The site on this bacterial cupin domain-containing protein poses a mixed chemical problem. Aromatic and aliphatic side chains lie among acidic loops, charged strand residues and exposed backbone, so a binder has to cover nonpolar surface while accommodating the polar groups around it. The binder here is a nanobody. All structures are computed, and the effect of each mutation is inferred from those predictions rather than measured.

Target sequence: MPHSIAADARHETGHIFAPSGHATDQELIEILASHDGMRIERIVSHGQCSPDGFWYDQDEDEWVLLLSGAAAIAFACDESLQELKPGDYLLIPAGKRHRVAWTSPQEATVWLAIFSSQPLIATKQAEK

Starting nanobody: EVQLVESGGGLVQAGGSLRLSCVASGIGANSDIMAWYRQPPGNERDWVATINGDRTEYADSVKGRFTVSRDNAKNTLYLQMNSLEPEDTATYYCWDAKYAIWGQGTLVTVSS

Structure prediction before any mutation:
């Protein structure tokens, strides 16, 4: 008898703000979905940030959305500081050195991050 | 939930070598990006080295003398320190980028 894998596929549901019960002295990282070339992560910060001298230099593109809380990301190339409020997102290309300058110590900061080994192409044209 | 424990520090004479270990334990202890820092007596914690997958980066002061590596099967990060100088005296810490946590540190003293 053939064994059909696709015959009964189910949808998955979840809630990005669901409480985790994890301690707040470290970041929470949950992989929500993935394949070999991509993963989607829920990240929760409580004041954690990059210590001085540390820079992310990732081989993957990162698309990240701040869903609640507050944070700032610094970029090494011009030391610009990108402050984020809920609803803000950005695409950090592979190899673009950055660090988390701060996350709010007064509230949980919830991020949704998508990491891709294939280039992510921004499709929105600048309007001005 | 994830803990980092450094070991391997001690007293060594200038020109000597030491290897530090940082064992990560707990569910999810499998971070791709980790770093070594050091805190000299009476000073701030300084970046030493970062490992990201197979790529490594070093502070200028340790380049050519220190090597960071890891064993993913054992969740252990290593710092091989060669040609040690008295200025390398510090408490050495590992840091995990995924969970943004520190270990408790291991003291390295380099005597002249």
């Amino acid at each position: 008898m053939p064994h059909s894998i696709a015959a009964d596929a189910r949808h998955e549901t979840g809630h990005i703000f669901a409480p985790s019960g994890h301690a707040t002295d470290q970041e929470l990282i949950e992989i929500l979905a993935s394949h070999d070339g991509m993963r989607i992560e829920r990240i929760v910060s409580h004041g954690q940030c990059s210590p001085d001298g540390f820079w992310y230099d990732q081989d993957e593109d990162e698309w990240v959305l701040l869903l609640s809380g507050a944070a700032a990301i610094a970029f090494a190339c011009d030391e610009s500081l990108q402050e984020l409020k809920p609803g803000d997102y950005l695409l950090i290309p592979a190899g673009k050195r950055h660090r988390v300058a701060w996350t709010s110590p007064q509230e949980a900061t919830v991020w949704l991050a998508i990491f891709s080994s294939q280039p992510l192409i921004a499709t929105k044209q600048a309007e001005k | 939930e994830v803990q980092l424990v450094e070991s391997g520090g001690g007293l060594v004479q200038a020109g000597g070598s030491l290897r530090l270990s940082c064992v990560a334990s707990g569910i999810g202890a499998n971070s791709d990006i980790m770093a070594w820092y050091r805190q000299p007596p009476g000073n701030e914690r300084d970046w030493v080295a970062t490992i990201n997958g197979d790529r490594t980066e070093y502070a200028d002061s340790v380049k050519g003398r220190f090597t960071v590596s890891r064993d993913n099967a054992k969740n252990t990060l290593y710092l091989q320190m060669n040609s040690l100088e008295p200025e390398d005296t510090a408490t050495y810490y590992c840091w995990d980028a995924k969970y943004a946590i520190w270990g408790q540190g291991t003291l390295v003293t380099v005597s002249s």

Numbering runs sequentially along each chain and follows no antibody scheme. In the starting model, the binder's CDR1, CDR2 and framework meet the target loop from S50 to D59, while CDR3 reaches from that loop to target Q26, E27 and I29. Each design is made from, and compared with, the best one so far, called the reference, which at first is the starting nanobody.

The first design changes W to G at position 95 and K to W at position 98, both in CDR3. Binder W95 rests against target S50, P51 and F54, and K98 against target I29. Predicted affinity falls sharply, and the variant cannot be placed reliably on the target. Removing the indole may leave a cavity, but the mutations cannot be judged separately.

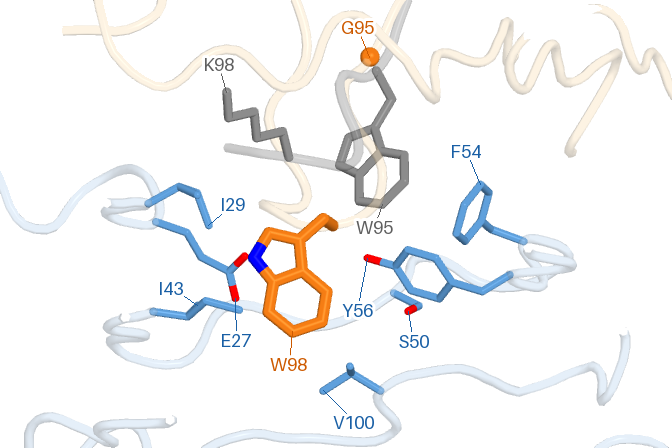
W to G at position 95 and K to W at position 98, overlaid on the reference pose near target I29, S50 and F54, with old side chains gray, new ones orange and target residues blue. Each close-up shows one of several predicted models, with close polar atoms joined by dashes; the text goes by what most predictions agree on, which may be fewer bonds.

The next design replaces I with Y at position 101, a CDR3 residue that touches target Q26. The mutation is predicted to weaken binding greatly. No dependable binding geometry emerges, and one possible reason is that the aromatic ring needs more room than this site offers.

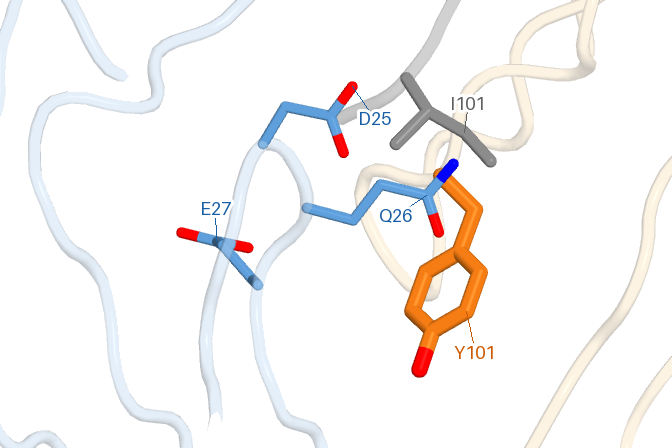
I to Y at position 101, beside target D25, Q26 and E27.

In CDR2, T to M at position 50 alters a residue lying against target F54. The change is computed to be strongly unfavorable, and the binder's placement becomes uncertain. The longer methionine may crowd the phenyl ring that threonine sits beside.

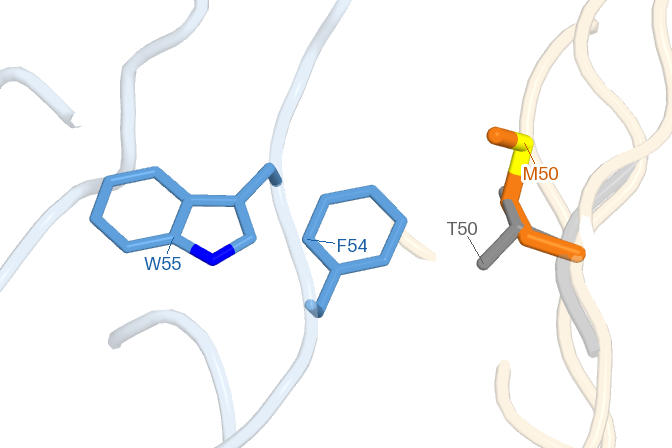
T to M at position 50, overlaid on the reference pose with target F54 and W55.

Also in CDR2, R to Y at position 55 replaces an arginine that forms salt bridges with target D57 and D59 and a hydrogen bond to the D57 backbone. Predicted affinity decreases steeply. The model is too uncertain to assign new contacts, but neutral tyrosine cannot form salt bridges with this acidic loop, which is a likely cause.

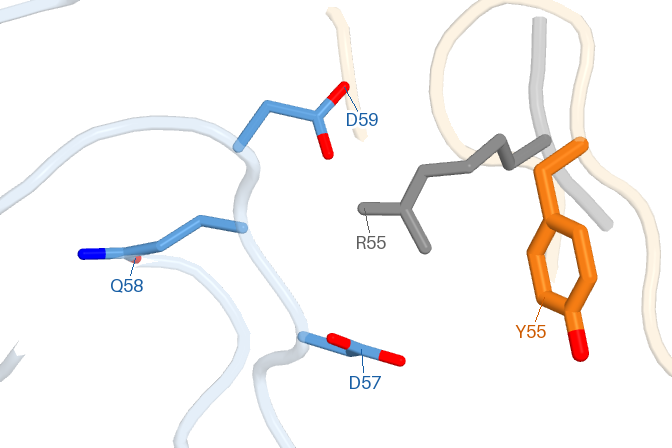
R to Y at position 55, next to target D57, Q58 and D59.

Another design pairs A to L at position 97 with Y to R at position 99. Binder A97 sits against target F54 and Y56 and hydrogen-bonds to Y56 through its backbone, while Y99 touches target I29 and shares a main-chain hydrogen bond with target E27. The pair is predicted to destabilize the complex severely, leaving no trustworthy structure. Leucine may be too large for the space by the aromatic rings, although this design does not isolate it.

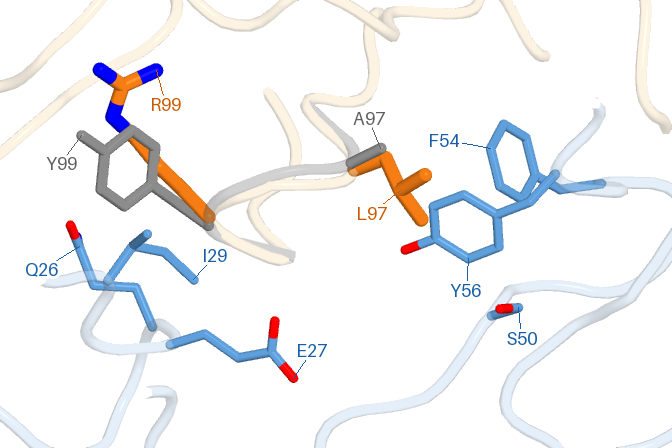
A to L at position 97 and Y to R at position 99, overlaid on the reference pose near target E27, I29, F54 and Y56.

K to R at position 98 exchanges one positive side chain for another where the binder touches target I29. Predicted affinity increases, and R98 is carried into the reference. The arginine keeps the I29 contact and adds a salt bridge to target E41. It also comes close to the like charge of target R39, but the attraction to E41 appears to outweigh that repulsion.

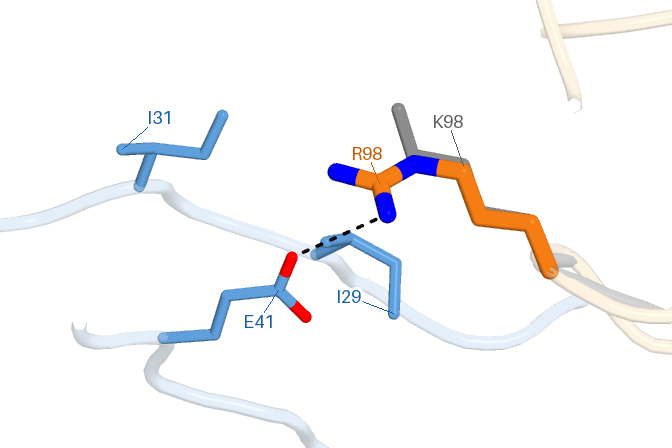
K to R at position 98, with target I29, I31 and E41.

R to T at position 98 then replaces this arginine, with its contacts to target I29 and E41, by a short neutral residue. Predicted affinity falls, so R98 stays. Threonine still touches I29, but both the salt bridge and the close approach to target R39 are gone. This supports the inference that a positive group reaching E41 is a net benefit.

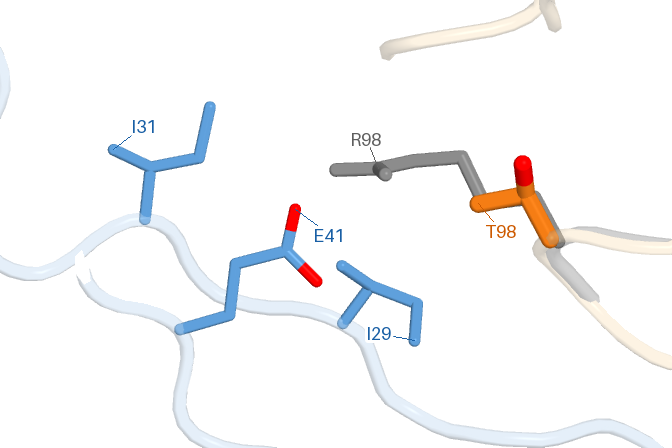
R to T at position 98, with target I29, I31 and E41.

The following design combines W to N at position 95 with A to L at position 97. Between them, the original residues cover target S50, P51, F54 and Y56. The combination is computed to be highly unfavorable and yields no well-defined complex. Lost nonpolar surface at position 95, crowding at position 97, or both could be responsible.

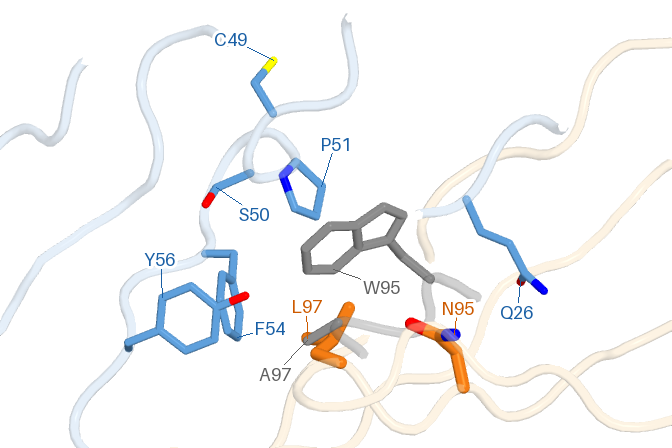
W to N at position 95 and A to L at position 97, near target S50, P51, F54 and Y56.

A to F at position 97, made alone, puts a ring where alanine meets target F54 and Y56. It is predicted to weaken binding by a wide margin, and the binder has no reliable orientation. Aromatic rings often pack well together, but they need space, and the fit here probably leaves room for little more than a methyl group.

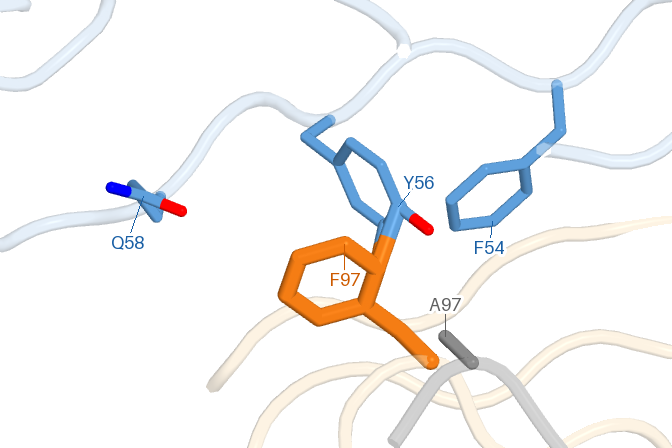
A to F at position 97, among target F54, Y56 and Q58.

Next, Y to R at position 99 accompanies A to M at position 100. Binder Y99 contacts target E27 and I29, and A100 lies against target E27 and Q48. Predicted affinity rises, and both mutations join the reference. R99 preserves the main-chain hydrogen bond and the I29 contact, while M100 keeps the alanine's partners and extends to target C49 and V100. The added nonpolar packing of methionine is a plausible explanation, though a contribution from arginine cannot be excluded. Because R99 is accepted here, A to L at position 97 becomes the likelier cause of the loss when those mutations were paired.

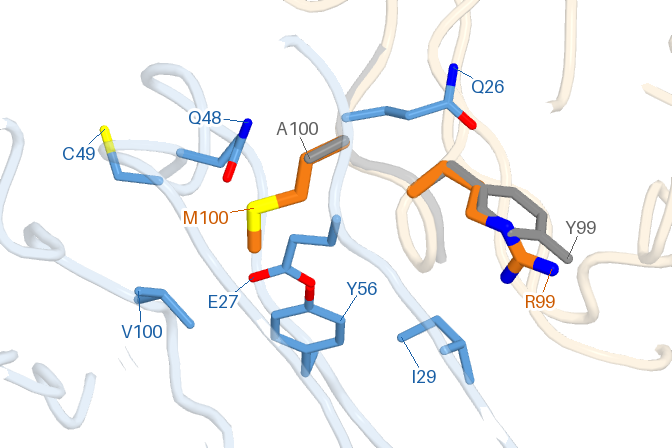
Y to R at position 99 and A to M at position 100, with target E27, I29, Q48, C49 and V100.

A further design changes W to S at position 95 and R back to Y at position 99. In the reference, W95 covers target S50, P51 and F54, and R99 engages target E27 and I29. Predicted affinity decreases drastically, with no credible arrangement of the chains. Tyrosine occupies position 99 in earlier references, so suspicion rests mainly on the missing tryptophan, although those references lack M100.

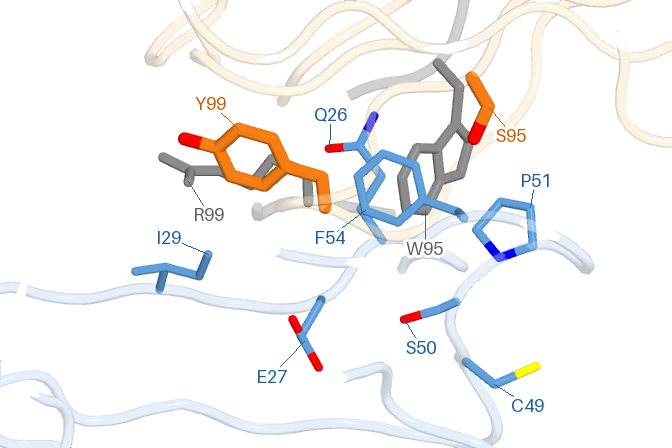
W to S at position 95 and R to Y at position 99, near target E27, I29, S50, P51 and F54.

A to G at position 97 and I to L at position 101 remove the methyl group facing target F54 and Y56 and reshape the side chain touching target Q26. Predicted affinity is essentially unchanged, and neither mutation is kept. G97 retains the backbone hydrogen bond to Y56 but loses the packing, and L101 still meets Q26. Elsewhere, binder A35 and N52 gain contacts with target F54 and D57, respectively, while R99 leaves target I29. These small gains and losses may cancel.

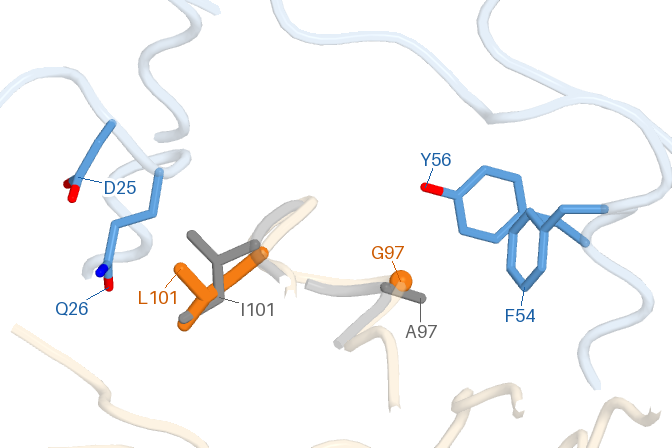
A to G at position 97 and I to L at position 101, with target D25, Q26, F54 and Y56.

Back in CDR2, D to R at position 54 is combined with R to K at position 55. Binder D54 has no persistent partner, whereas R55 lies against target D57, bonds to its backbone and pairs with the charges of D57 and D59. The design is predicted to stabilize the complex and becomes the reference. K55 keeps the packing and salt bridges but not the backbone bond, and R54 makes no lasting contact. Nearby, binder N52 gains a hydrogen bond to the backbone of target W55 and packs against D57. A more positive CDR2 may suit this acidic loop, but the share of each mutation is unresolved.

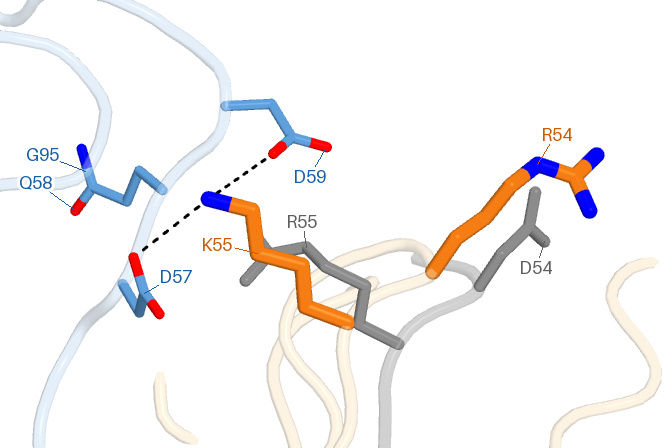
D to R at position 54 and R to K at position 55, near target D57, Q58, D59 and G95.

W to F at position 95 and A to R at position 97 alter the binder residues covering target S50, P51, F54 and Y56. Together they are predicted to destabilize the complex greatly, and no new contacts can be assigned with confidence. Arginine probably overfills position 97, as the other large residues appear to, so whether phenylalanine alone could replace W95 remains open.

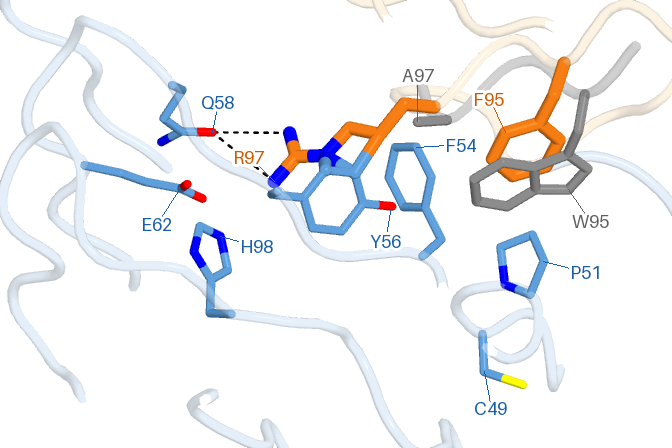
W to F at position 95 and A to R at position 97, with target P51, F54, Y56 and Q58.

T to D at position 50 introduces a charge where threonine touches target F54. The mutation is computed to be roughly neutral, and T50 is retained. Aspartate maintains the F54 contact, while a salt bridge between binder E57 and target R97 disappears. Set beside the methionine result, this suggests that side-chain length matters more than polarity at position 50.

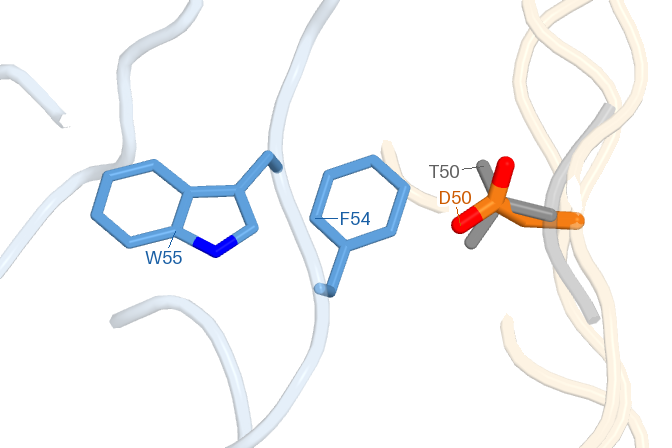
T to D at position 50, beside target F54 and W55.

R to Q at position 99 removes the charge from a residue that touches target I29 and bonds to the main chain of target E27. Predicted affinity stays about level, and the reference keeps R99. Glutamine loses the I29 contact but preserves the hydrogen bond, which implies that this position works mostly through its backbone.

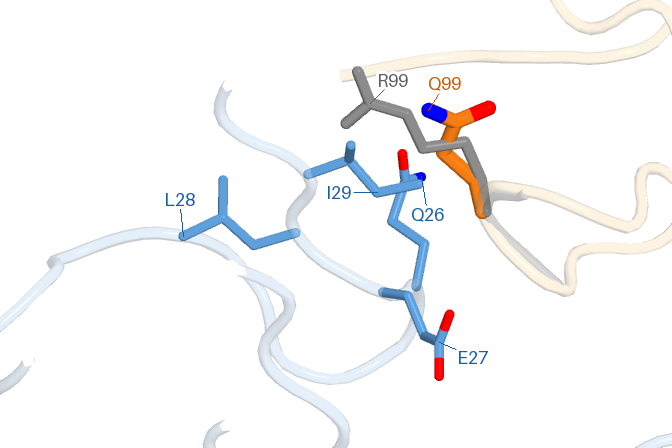
R to Q at position 99, alongside target Q26, E27, L28 and I29.

The best design overall carries D to R at position 54, R to K at position 55, K to R at position 98, Y to R at position 99 and A to M at position 100. Its predicted affinity is far higher than that of the starting nanobody, and its interface is modelled with confidence.

Final nanobody: EVQLVESGGGLVQAGGSLRLSCVASGIGANSDIMAWYRQPPGNERDWVATINGRKTEYADSVKGRFTVSRDNAKNTLYLQMNSLEPEDTATYYCWDARRMIWGQGTLVTVSS

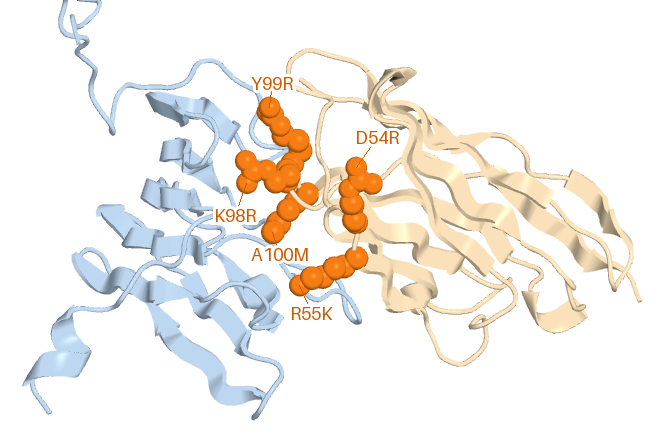
The whole final complex, with the target pale blue, the binder pale orange and the side chains that differ from the start as orange spheres.

Against this target, the predictions favor a close fit around target P51, F54 and Y56, supplied by tryptophan at binder position 95, a very small residue at 97 and a short one at 50. Every design lacking W95 is computed to be far less favorable, although each also carries a second mutation. Binder I33, Y37, W47 and W102 contact the same loop, with Y37 hydrogen-bonding to its backbone, but their preferences are untested.

Around that core, the predictions favor arginine at position 98 to reach target E41, and a positive residue at 55 to meet target D57 and D59, with R54 and K55 the preferred pair. Methionine at 100, introduced together with R99, extends the packing to target C49 and V100. Position 99 accepts varied side chains while its backbone bonds to target E27, and position 101 suits isoleucine or leucine. The changes to avoid, by the same predictions, are bulky residues at 97, small ones at 95, methionine at 50, tyrosine at 55 or 101, and threonine in place of arginine at 98.